Q: What is the target, and where does the binder sit?

A: It is a bacterial peptidase A2 domain-containing protein, possibly just one domain of it. The binder, a nanobody, is modelled against a patch of loops, strands and a short helix.

Target: MPNITVFDPSEYHVRLVGRMRTAAGLDYEYRAILDTGAPFTEFSDQFLHAAGVLPGIASSVSTKHGLQTQKYRRLKLLRIDICGHVIEDMQVYVSHFEKHWGVDALIGLDFFRQFCVTINYNAGQIITEPYEV

Starting nanobody: QVQLVESGGGLVQAGGSLRLSCTASGYTDSITAMAWYRQAPGKERELVAAIDSIGNANYADSVKGRFTISRDNTKNTVSLQMDSLKPEDTAVYYCNAIEYDEDEEDWKKFWGQGTQVTVSS

In silico complex, binder last:
């Protein structure tokens, strides 16, 4: 079944809203940008810390995009909803985001490779369809 | 690596109260959530309440309004205040802690040995 996610086509970035469930069974909404130029999905340490997913040591979870030099560089998210698709045990990178970006995550190709993806800028829609197994 | 010790269980009459306590020791810096589970004879272990590192709590429907989970980070202690107890609350109560193991890149769970709570009619 294809999923349809709406976005505001007047924005320069394609912005998404998703949901994450923590080990404590609590749900948190996150804001993301679709980033087809990124090979891997990243979440901000600020968001993950505020959601109670990380311990309180921020410097140990900072990482540069694509580099793996620190602890907490990769994190397994137990349950996450991206574009209406529920994914369990998703590996993501953790990095420190600039506050003015206004987002908690960058959704990368590791997610999108699983789907036939249509970005219809005219309709303000992203259509994600699982391809046959 | 993390050890959990429960206390505060016992026998109480219906309508009464108990306060369970669980203290974490060992290498506790990576704990992100703590919880209480319970298991009655012949039943599966079920979540009672959980609390994350920033103090947000989640409760089973059967205990909402009667039980309160709290966390004291200076003592590495989680507590469960149980009010208006019913015979159906009779169970062994287990403390649970969850940490992210950075070396294995996976979550680890730790369990206490359990404390018996018995609620008589």

Numbering is sequential along each chain, not an antibody scheme. Every structure and binding effect here is a computed estimate rather than a measurement. Each step mutates the template, the best nanobody so far.

Q: Does the p.Asp106Tyr variant hold onto the target as well as before?

A: No, it is predicted to hold far less well. Asp106 in CDR3 forms a salt bridge with target Lys76. Tyrosine cannot supply that charge, which may be why no reliable complex emerges.

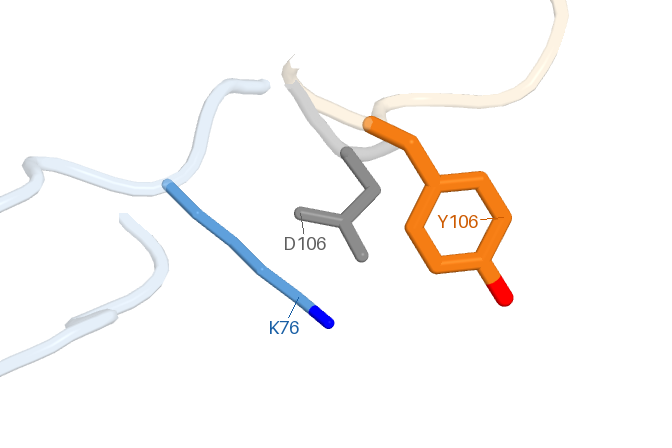
p.Asp106Tyr beside target Lys76, with the old side chain gray, the new one orange and target residues blue. In every panel, a dashed line is a polar contact in that particular model; the description keeps to bonds found in a majority of the models.

Q: Is p.Asp29Leu harmful or helpful?

A: Roughly neutral, by prediction, so the template stays. Asp29 in CDR1 only grazes target Pro55, and leucine finds no lasting partner.

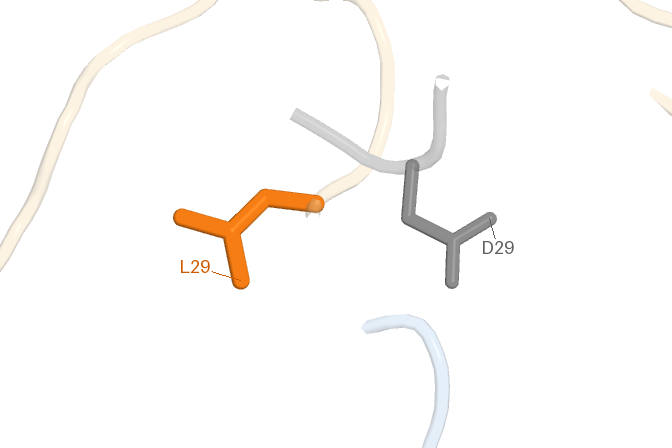
p.Asp29Leu, with no target residue near enough to draw.

Q: Should I expect p.Ser53Arg to leave binding intact?

A: Yes, about intact. Ser53 in CDR2 brushes target Gly52 and Leu54. Arginine reaches target Gly56 but finds no charged partner, and is not kept.

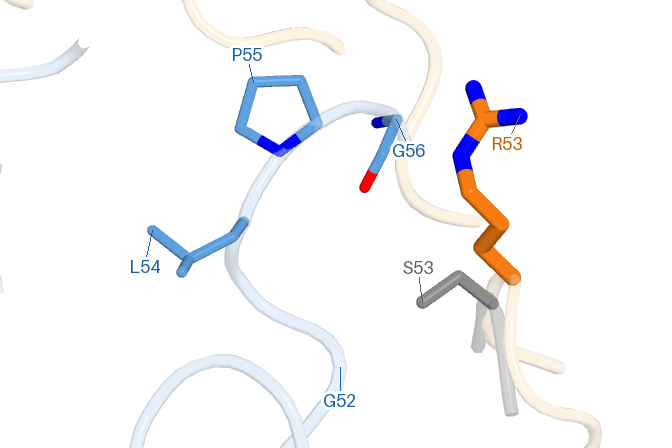
p.Ser53Arg near target Gly52, Leu54, Pro55 and Gly56.

Q: Briefly, what is the expected effect of p.Ile54Val?

A: Little is expected, and isoleucine stays. Ile54 in CDR2 rests against target Ala50 and Gly52. The shorter valine only skims them, so snug contact here seems dispensable.

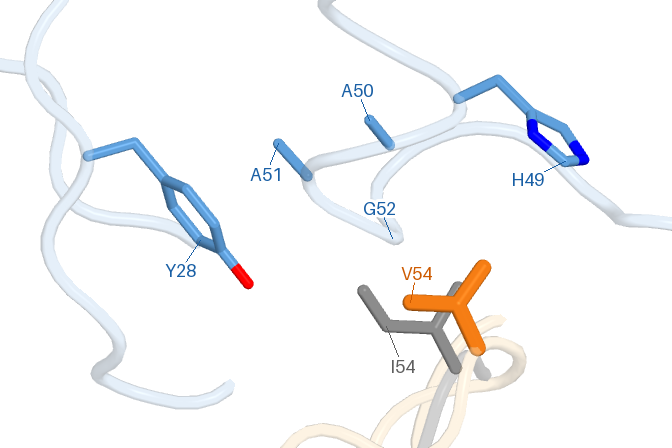
p.Ile54Val near target His49, Ala50 and Gly52.

Q: Does p.Ala50Glu + p.Glu102Lys + p.Asp106Ser favour binding or disfavour it?

A: It strongly disfavours predicted binding, leaving no credible arrangement. Charge replaces the small CDR2 side chain against target Ala24, while CDR3 gives up the acids paired with target Lys71 and Lys76. Any of these could be responsible.

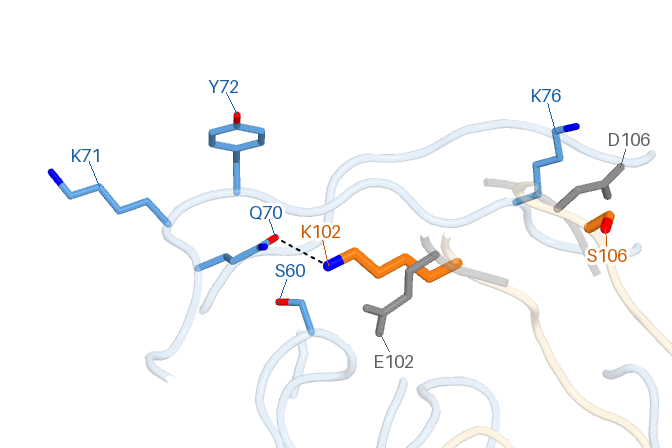
p.Glu102Lys and p.Asp106Ser with target Lys71, Tyr72 and Lys76.

Q: What is the predicted consequence of p.Trp107Asp?

A: Decline, and a steep one. Trp107 in CDR3 lies against target Val53 and Leu78 and hydrogen-bonds to the backbone of target Lys76. A small acid probably suits this greasy patch poorly, and the complex cannot be placed with confidence.

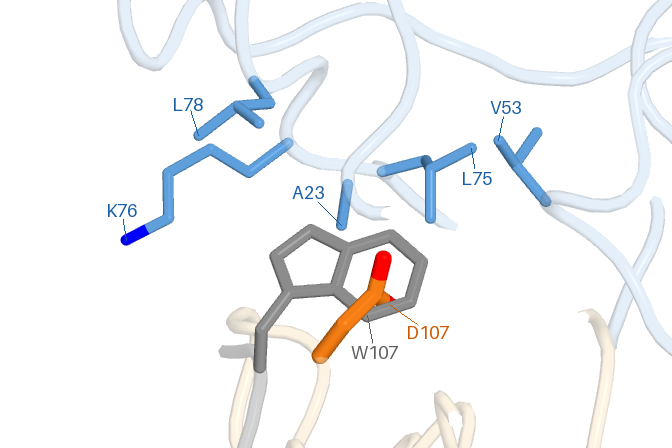
p.Trp107Asp among target Val53, Leu75, Lys76 and Leu78.

Q: Does the p.Glu102Asp variant hold on as well as the template?

A: Yes, and better in the prediction, so it becomes the template. The shorter CDR3 acid loses its salt bridge to target Lys71 but touches both that lysine and target Tyr72. Binder Ser30 and Ser53 gain hydrogen bonds to target Tyr72 and the Leu54 backbone, respectively, so the benefit may come from neighbouring loops settling.

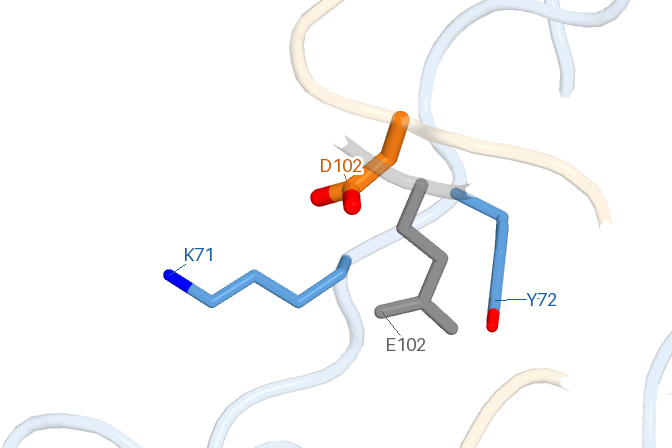
p.Glu102Asp beside target Lys71 and Tyr72.

Q: Is p.Ser30Phe harmful or helpful?

A: Helpful, as modelled, and it joins the template. This CDR1 position trades its hydrogen bond with target Tyr72 for a ring against target Leu54 and Pro55. Binder Thr32 gives up its packing there and bonds to the backbone of target Val53. Covering nonpolar surface plausibly outweighs the lost bond.

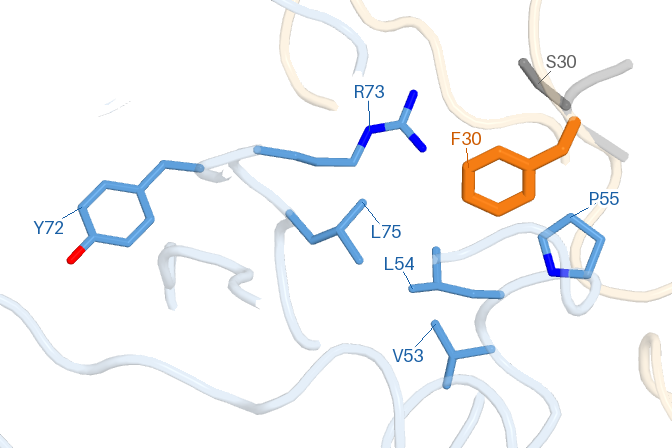
p.Ser30Phe near target Leu54, Pro55 and Tyr72.

Q: Should I expect p.Phe30Tyr to change binding?

A: No, expect about the same, so phenylalanine stays. Tyrosine still covers target Leu54 and Pro55 and adds Val53, while a few contacts elsewhere lapse. The ring appears to matter more than the hydroxyl.

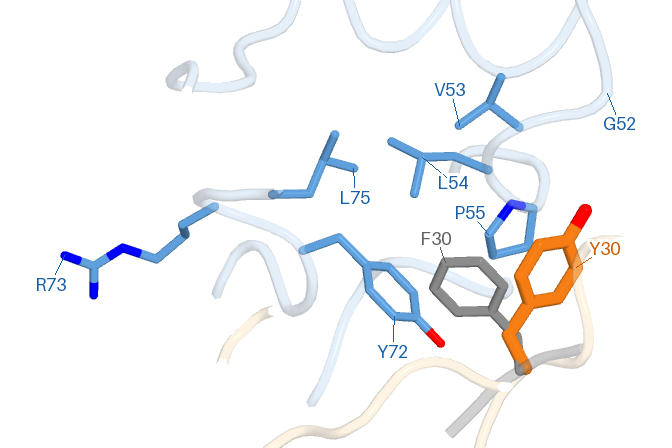
p.Phe30Tyr with target Val53, Leu54 and Pro55.

Q: What is the expected effect of p.Phe30Gly?

A: It is expected to diminish binding greatly. Glycine leaves only a faint touch on target Pro55, and binder Thr32 and Ser53 lose bonds to the nearby target backbone. Losing the ring, and perhaps loosening CDR1, would explain it.

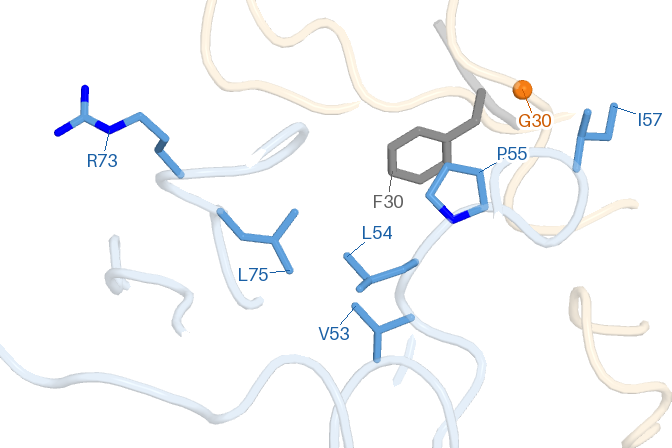
p.Phe30Gly near target Leu54 and Pro55.

Q: Does p.Ile51Pro favour binding or disfavour it?

A: It heavily disfavours modelled binding, with no dependable complex. Ile51 hardly reaches target Ala24, so contacts do not explain this. Proline, rigid and lacking a backbone NH, may distort the strand entering CDR2.

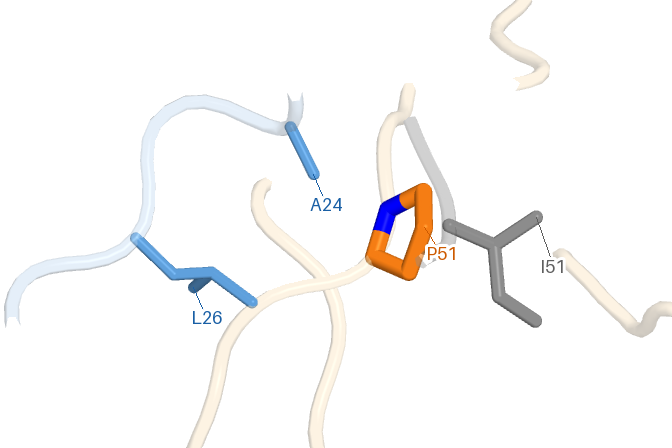
p.Ile51Pro laid onto the template's pose, near target Ala24 and Leu26.

Q: What is predicted for p.Phe30Glu + p.Asn56Val + p.Glu105Asp?

A: Decline, a large one, with no convincing placement. An acid replaces the ring on target Leu54 and Pro55, valine in CDR2 cannot keep the hydrogen bond to target Tyr28, and the CDR3 acid paired with target Arg74 shortens. The glycine result makes the lost ring a suspect, but nothing separates the causes.

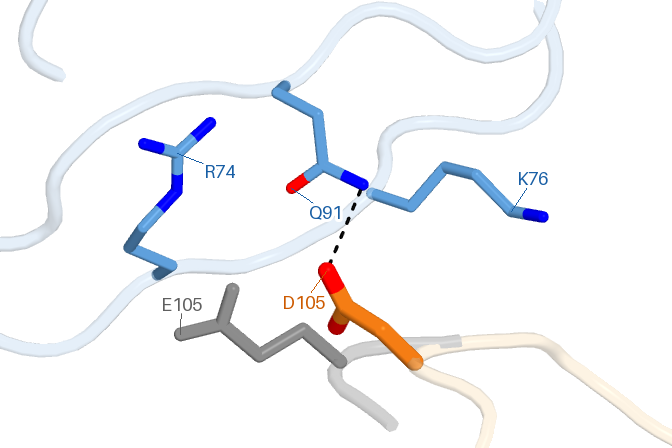
p.Glu105Asp with target Arg74, Lys76 and Gln91.

Q: Does p.Thr32Phe + p.Ser53Phe + p.Tyr100Met hold on as well as the template?

A: No, its predicted hold is far weaker and its position uncertain. All the replaced residues hydrogen-bond to target backbone: Thr32 at Val53, Ser53 at Gly52 and Leu54, and CDR3's Tyr100 at Arg74. Lost hydroxyls or crowding could be responsible, though arginine's earlier tolerance at binder position 53 argues against size alone there.

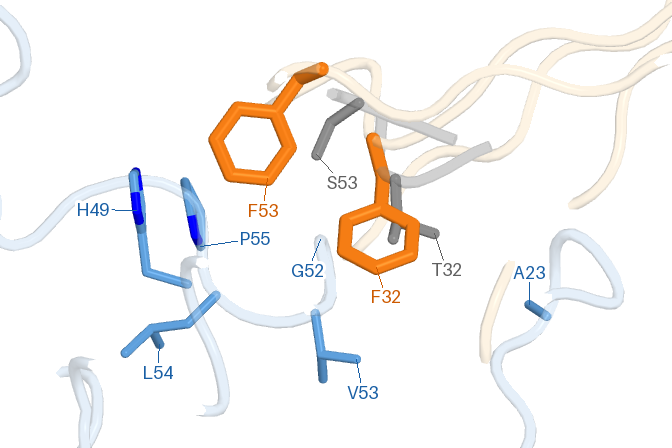
p.Ser53Phe and p.Thr32Phe near target Gly52, Val53, Leu54 and Pro55.

Q: Is p.Trp107Ser harmful or helpful?

A: Very harmful in the prediction, with no trustworthy complex. Serine cannot span target Val53, Leu75 and Leu78 as tryptophan does. Being uncharged, it suggests that lost bulk could also account for the aspartate result.

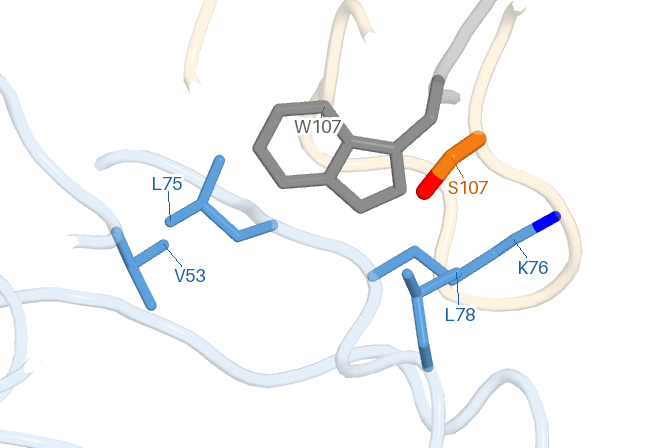
p.Trp107Ser laid onto the template's pose, among target Val53, Leu75, Lys76 and Leu78.

Q: Should I expect p.Ile51Leu + p.Asp52Leu + p.Asp106Ala to leave binding intact?

A: No, expect a change much for the worse. In CDR2, Leu51 has no stable contact, and Leu52 merely skims target Gly52, where aspartate sat snugly. Ala106 drops the salt bridge to target Lys76. The nanobody shifts, and its Phe30 leaves target Leu54 and Pro55. The loss cannot be assigned to one mutation.

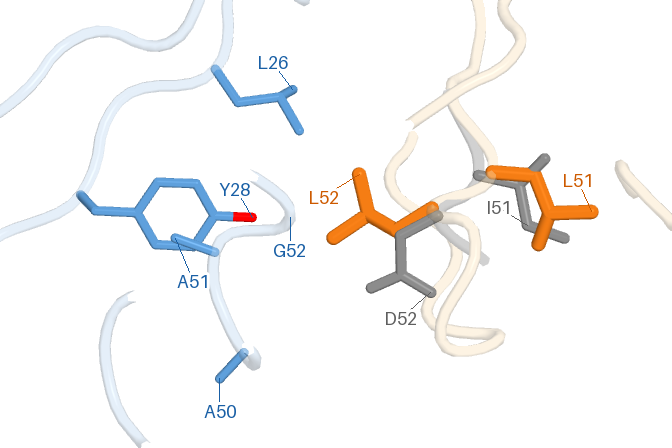
p.Asp52Leu and p.Ile51Leu near target Leu26, Tyr28 and Gly52, with the old binder laid onto the new pose.

Q: What is the expected effect of p.Trp107Tyr?

A: Essentially none is expected, and tryptophan stays. Tyrosine lets go of target Val53 and Leu75 but keeps Leu78 and the bond to the Lys76 backbone. An aromatic ring that can donate a hydrogen bond seems sufficient.

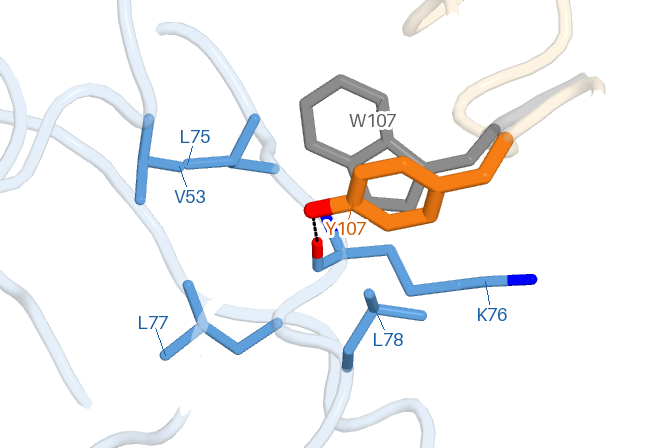
p.Trp107Tyr among target Val53, Leu75, Lys76 and Leu78.

Q: Does p.Asn56Asp + p.Ile98Val + p.Glu105Tyr favour binding or disfavour it?

A: It favours predicted binding and becomes the template. Asp56 keeps the hydrogen bond to target Tyr28. In CDR3, Val98 sits against target Ala23, which isoleucine had come to touch only lightly. Tyr105 gives up the salt bridge to target Arg74 but still lies along it, and adds a backbone-to-backbone bond with target Lys76. Binder Asp29 and Asp102 both gain salt bridges to target Lys71. No single mutation can take the credit.

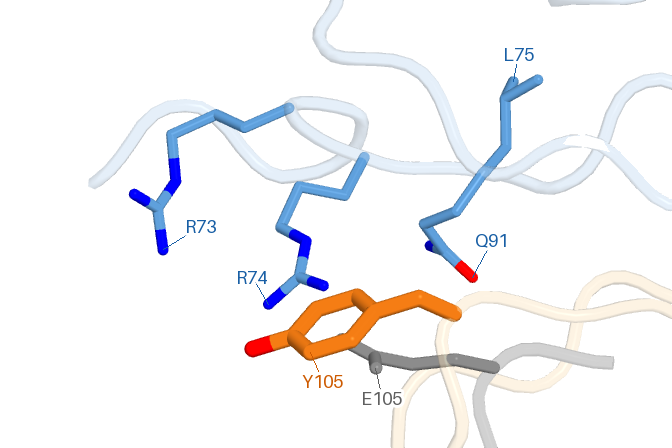
p.Glu105Tyr near target Arg74, Leu75 and Gln91.

Q: Which design is best overall?

A: The one carrying p.Ser30Phe + p.Asn56Asp + p.Ile98Val + p.Glu102Asp + p.Glu105Tyr. It is predicted to bind far better than the start, with a confidently modelled interface.

Final nanobody: QVQLVESGGGLVQAGGSLRLSCTASGYTDFITAMAWYRQAPGKERELVAAIDSIGDANYADSVKGRFTISRDNTKNTVSLQMDSLKPEDTAVYYCNAVEYDDDEYDWKKFWGQGTQVTVSS

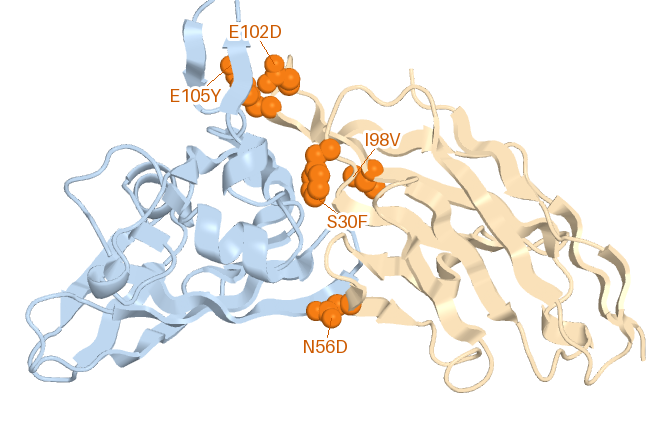
The whole final complex, target pale blue and binder pale orange, with side chains that differ from the start as orange spheres.

Q: What does this target want from a binder?

A: The predictions favour aromatic rings on two nonpolar patches: phenylalanine or tyrosine at binder position 30, over target Leu54 and Pro55, and tryptophan or tyrosine at 107, by target Leu78 and the Lys76 backbone. They also favour aspartates facing the target's lysines, at 106 for Lys76 and at 102 for Lys64 and Lys71. Target Arg74 apparently needs no acid, since a tyrosine lies along it in the best design.

Binder Thr32, Ser53 and Tyr100 bond to exposed target backbone and are best not all made nonpolar together. Positions 29, 53 and 54 tolerate the single mutations tried on the starting design. The predictions argue against small residues at 30 or 107, proline at 51, and removing the charge at 106.